Substitutions in a minibinder against an archaeal hydroxymethylglutaryl-CoA reductase

The target is a protein annotated as hydroxymethylglutaryl-CoA reductase from Candidatus Bathyarchaeota archaeon, possibly a single domain of it.

Target sequence: MASYYLPYVKGSMENVDLDEDGVKETLVLKFQNRVGSGTASVDLKVFVDGVDYTEKSSIKIADGEPKPLKPNMYVTSYYGDEIAILINHGGEVKPGKHKVTLKISVNWETYETTIEDEVK

The site combines strand residues, including F31, A40, I83, L102, I104, V106 and much of E109 to I115, with the loops L6 to Y8 and R34 to S37. The binder has 65 residues and meets the site mainly through the last of its three helices.

Starting binder sequence: GYTFEEYEEAMAKARSILKNGEAKKYSLEELEKLVEIARKYKGENGMFSSETFLILFFLLISYNN

Here is the predicted structure of the unmutated complex.
């Protein structure tokens, strides 16, 4: 059914110069909240091609300020929000296919998913 | 609406699918049904609990890949 919307925005994985210093140091992934409104205690880990970047990652909800990932952080999102994960890689990720793995801890269980997208 | 038991069954299924990496064995419609059950159990103006939000959000991401 073409009317269903998936959370990850395919094609959104790109290098961005967030601090405007001429270097595109940040890898961005974008999601749409198609689940519903909620407040969550988030314990999220982020891996790029198998390398842990959690301590260099931030989450941005809609037009809010980016917040560095930390254990059990509170996040509020409403249905339809754009959610971005911002990964301070420190330099440009090479063009081509890359895998970003998200790991989440919920009630002492861990879950993970891997997103593959093409960086231009 | 849905009963508490139906909600709990939907969430148990969602957690199992995620734990076993099986999201792509289902159609998007089947996964969205689990989200619908949870949403309608809470009512029109309800906010999801932390667990419900995160599990269902991750469930739909896992289908996308």

All structures and outcomes here are computational predictions, and none has been tested experimentally. Each mutant is built on the running best and compared with it, and substituted positions always belong to the binder.

1. N64Q lengthens an amide side chain at the end of helix 3, where asparagine rests against target L6. Predicted binding is stronger, and the mutant becomes the running best. Glutamine keeps that contact, lies against target Y8 and hydrogen bonds to its backbone. The extra methylene probably brings the amide within reach of this loop.

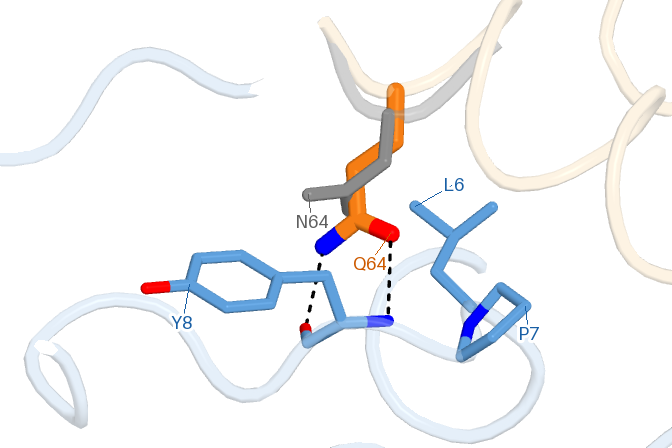
N64Q beside target L6, P7 and Y8, with the old side chain in gray, the new one in orange and target residues in blue. These views use one predicted model apiece and draw its polar contacts as dashes; the text goes by what most predictions agree on, which may be fewer bonds.

2. F48L alters the loop before helix 3, where phenylalanine touches target V35 and G36 and forms a backbone-to-backbone hydrogen bond with target S37. The mutant ranks higher, and L48 is carried forward. Leucine makes the same interactions, so the ring appears dispensable, but the contacts do not explain the gain.

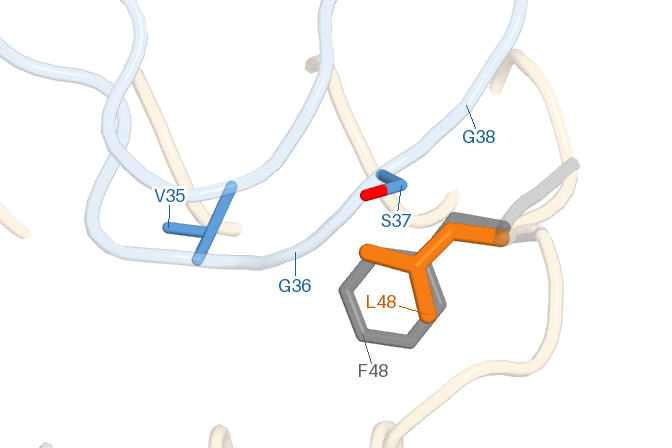
F48L with target V35, G36, S37 and G38.

3. G46R and I61L change a loop glycine that grazes target S37 and a helix 3 isoleucine that contacts target P7, F31, T113 and I115. Predicted binding is essentially unchanged, so the running best stands. R46 remains peripheral, while L61 trades target I115 for Y8. Leucine seems a workable replacement, although the separate effects are unresolved.

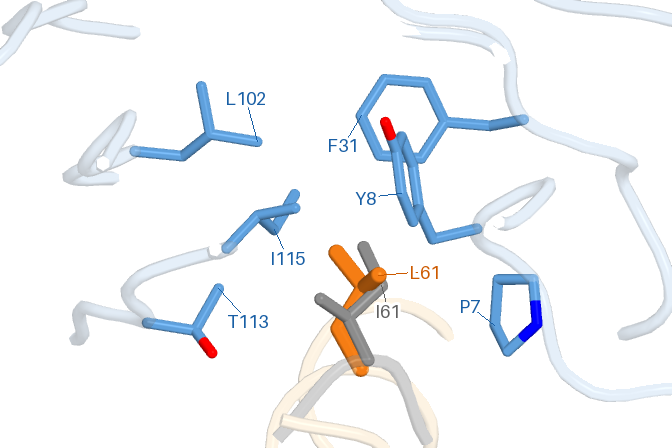
I61L among target P7, Y8, F31, T113 and I115.

4. I61N puts a polar amide in place of the same isoleucine, between target P7, F31, T113 and I115. The mutant is predicted to bind more weakly and is dropped. Asparagine hydrogen bonds to target T113 but loses P7 and F31, suggesting that the new bond cannot make up for the missing nonpolar packing.

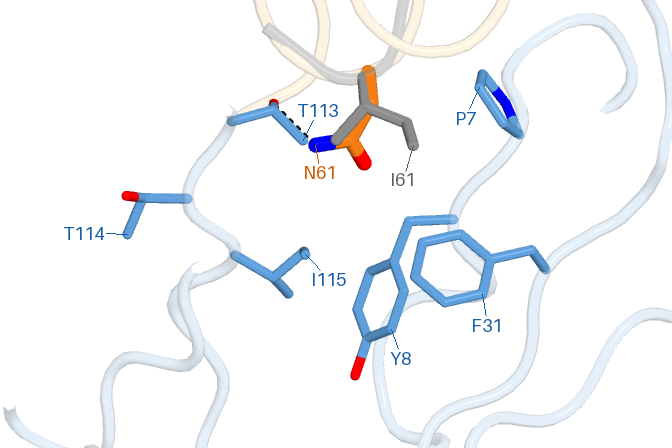
I61N with target P7, F31, T113 and I115.

5. F58N removes a helix 3 ring that lies across target L102, I104 and T113. This mutant underperforms in silico, and F58 stays. Asparagine reaches only target I104, and binder S62 loses its hydrogen bond to target T113. A small polar side chain probably covers this largely hydrophobic patch too poorly.

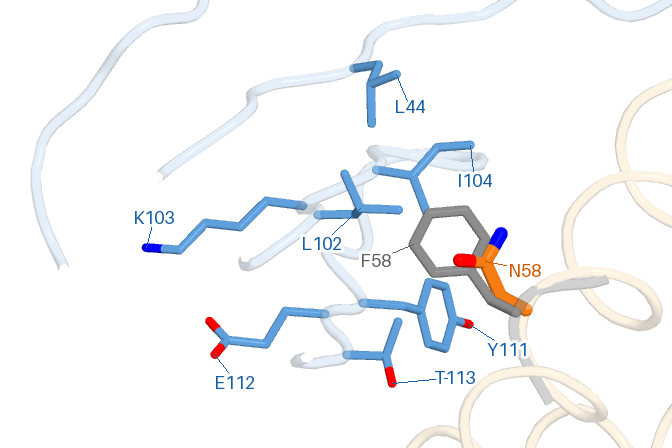
F58N facing target L102, I104, T113 and their neighbors.

6. S49A removes the hydroxyl from a loop serine in marginal contact with target T39. The mutant ranks about level with the running best and is not adopted. Alanine makes no persistent target contact, consistent with a position that contributes little.

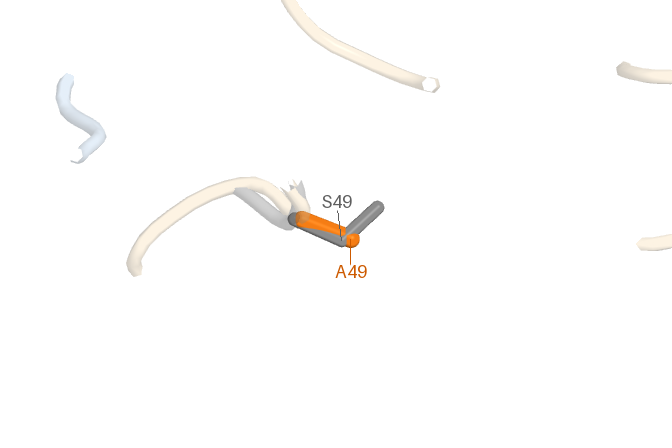
S49A, with no target residue near enough to be shown.

7. K13F changes a helix 1 lysine with no stable target contact, while E51A shortens a helix 3 glutamate that touches target V106 and hydrogen bonds to N107. Predicted binding hardly shifts, and neither is kept. F13 does not engage the target, and A51 only skims the former partners, so the glutamate's hydrogen bond appears nonessential.

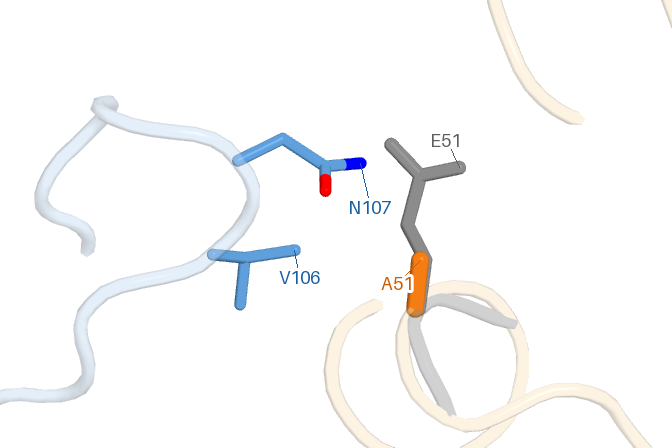
E51A next to target V106 and N107.

8. R39W and F57V come together. In helix 2, R39 contacts target V35 and Y79 and hydrogen bonds to the V35 backbone; in helix 3, F57 sits among target P7, F31, V35 and I83. Predicted binding is much weaker, and both are discarded. W39 touches target V35 and G36 without the hydrogen bond, and V57 retains only target V35. Vacating the hydrophobic pocket is a plausible cause, but losing the arginine may also matter.

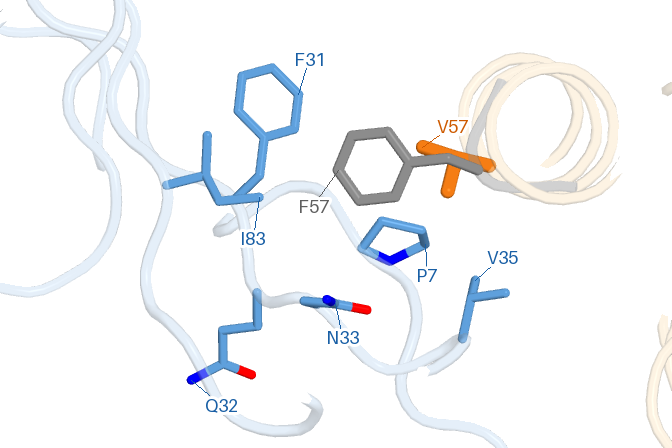
F57V amid target P7, F31, V35 and I83.

9. Q64I replaces the glutamine that contacts target L6 and Y8 and bonds to the Y8 backbone. The mutant ranks far lower, so Q64 remains. Isoleucine still touches target Y8 but loses L6, and its side chain cannot hydrogen bond. Together with mutant 1, this suggests that the position needs both reach and a polar tip.

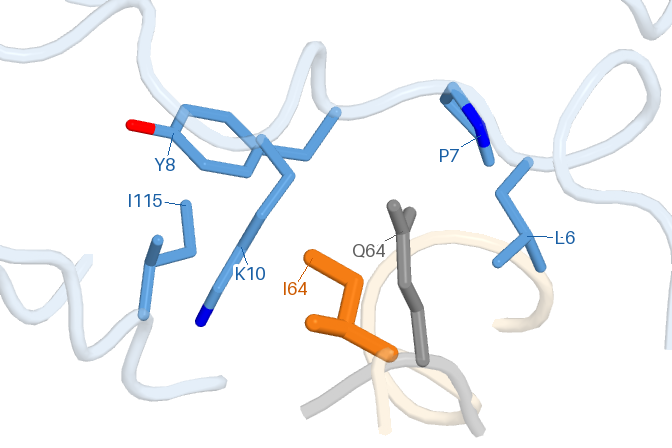
Q64I near target L6, P7, Y8, K10 and I115.

10. L60Y introduces an aromatic ring where a helix 3 leucine leans on target P7. The substitution is predicted to diminish binding and is not retained. Tyrosine keeps target P7 and adds V35, but binder S62 loses its hydrogen bond to target T113. The bulkier side chain may disturb how the helix sits.

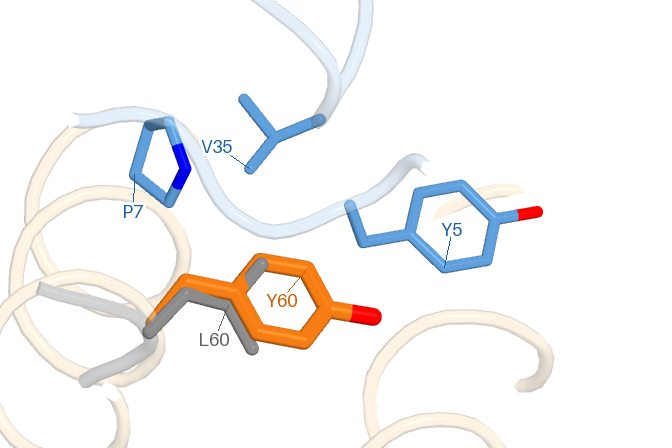
L60Y with target Y5, P7 and V35.

11. L60E gives the same position, against target P7, a negative charge. The mutant ranks lower, leaving L60 in place. Glutamate still touches the proline, but binder F57 loses target I83, and binder S62 again loses its hydrogen bond. Both results at position 60 point to a preference for a moderately sized, nonpolar side chain.

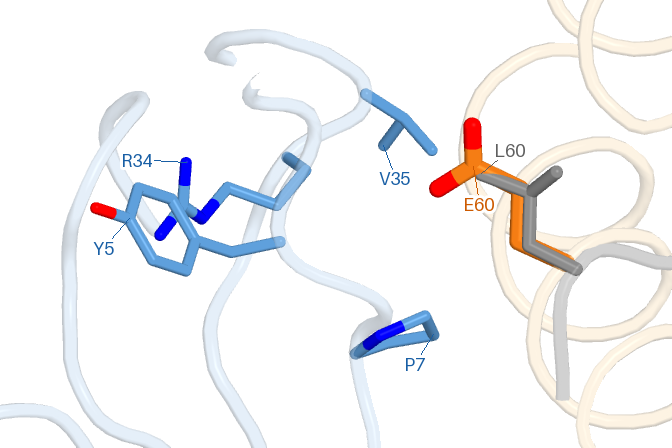
L60E with target Y5, P7, R34 and V35.

12. K19N and I55W alter residues that both contact target Y111, from helices 1 and 3 respectively. K19 also forms a salt bridge with target E109 and a hydrogen bond to the target T110 backbone. The mutant greatly underperforms in silico and is rejected. It cannot be placed reliably on the target, so its contacts are unknown. Loss of the charge pair, crowding by tryptophan, or both could be responsible.

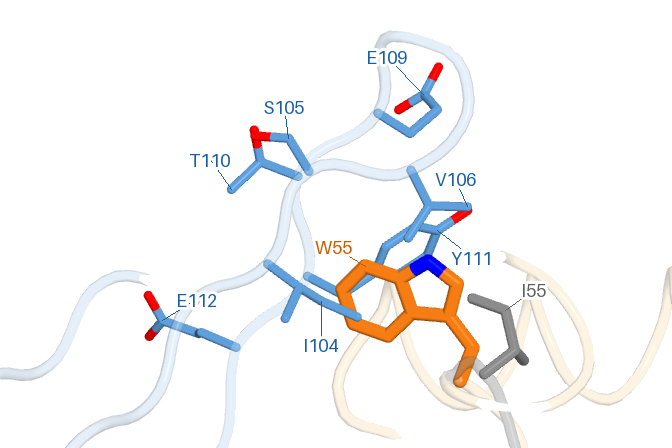
I55W, overlaid on the earlier design's pose, near target V106, E109, T110 and Y111.

13. K42V changes a helix 2 lysine without lasting target contact, and I61L revisits the isoleucine touching target P7, F31, T113 and I115. The mutant is predicted to bind more tightly and becomes the running best. V42 stays off the interface, and L61 keeps those partners except I115. Binder R39 gains target G36 and binder I55 gains target V106, while binder K19 and S62 lose interactions. The contrast with mutant 3 hints at an indirect role for V42, but neither substitution is tested alone.

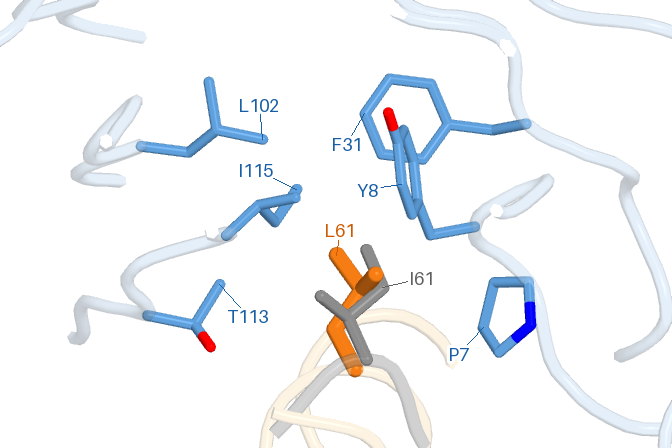
I61L surrounded by target P7, F31, L102, T113 and I115.

14. V35E and L56M change binder residues in helices 2 and 3 that both rest on the target's own V35. The pair is predicted to diminish binding sharply and is set aside. E35 still touches that valine, M56 scarcely does, and binder R39 loses its packing against target V35, G36 and Y79. A charge beside the valine and looser hydrophobic cover are both plausible causes.

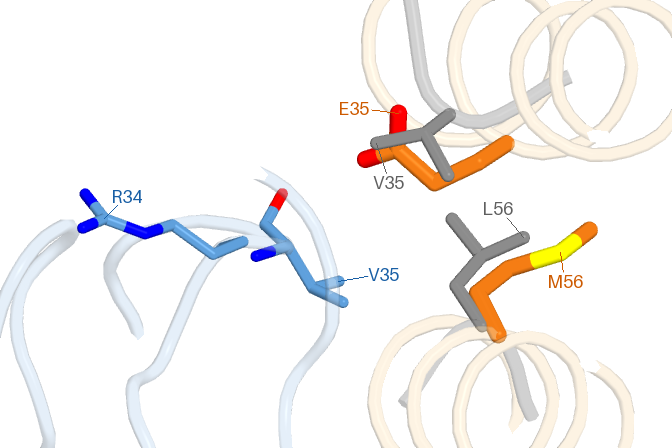
Binder V35E and L56M beside target R34 and V35.

15. L61Y enlarges the leucine that contacts target P7, F31 and T113. Predicted binding is far weaker, and L61 is kept. Tyrosine adds target L102 and I115 and a hydrogen bond to the T113 backbone, so the contacts alone do not account for the result. The ring may be too large to fit without strain.

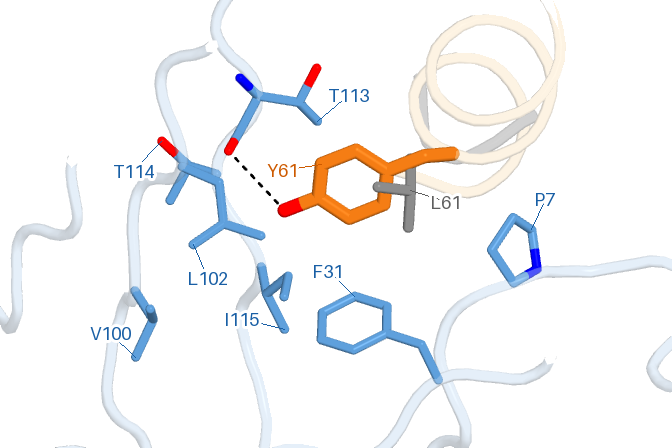
L61Y among target P7, F31, L102, T113 and I115.

16. L18Y replaces a helix 1 leucine lying against target Y111. The mutant ranks about the same, and the running best is unchanged. Tyrosine preserves that contact and hydrogen bonds to the target E112 backbone. Losses elsewhere, including the bond from binder S50 to the target S41 backbone, may offset the gain.

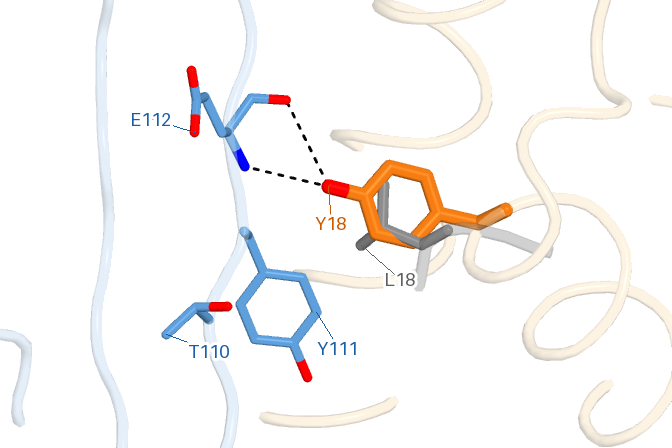
L18Y alongside target T110, Y111 and E112.

The overall best is mutant 13, which carries K42V, F48L, I61L and N64Q. It ranks far higher than the starting design, and its interface is predicted with confidence.

Final binder sequence: GYTFEEYEEAMAKARSILKNGEAKKYSLEELEKLVEIARKYVGENGMLSSETFLILFFLLLSYQN

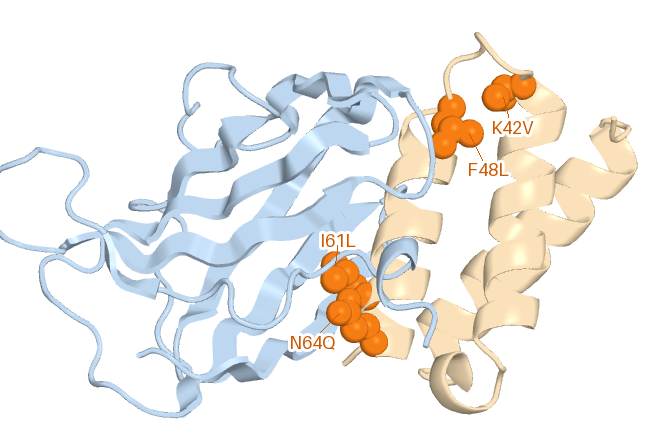
The final complex, with the target in pale blue, the binder in pale orange and side chains that differ from the start as orange spheres.

For this target, the predictions favor a hydrophobic face on binder helix 3. It places F58 over target L102 and I104, medium aliphatic side chains at positions 60 and 61 against target P7, and probably F57 against target F31 and I83. At either end, they favor leucine at binder position 48, beside target V35 and G36, and glutamine at 64, reaching the target Y8 backbone. Paired substitutions give less certain support for keeping binder V35, R39 and L56 around target V35, and binder K19 and I55 near target E109 and Y111. Binder positions 13, 18, 46, 49 and 51 appear tolerant of the changes tried. The predictions argue against asparagine at 58 or 61, glutamate at 60, isoleucine at 64, and tyrosine at 60 or 61, even where the larger ring adds contacts.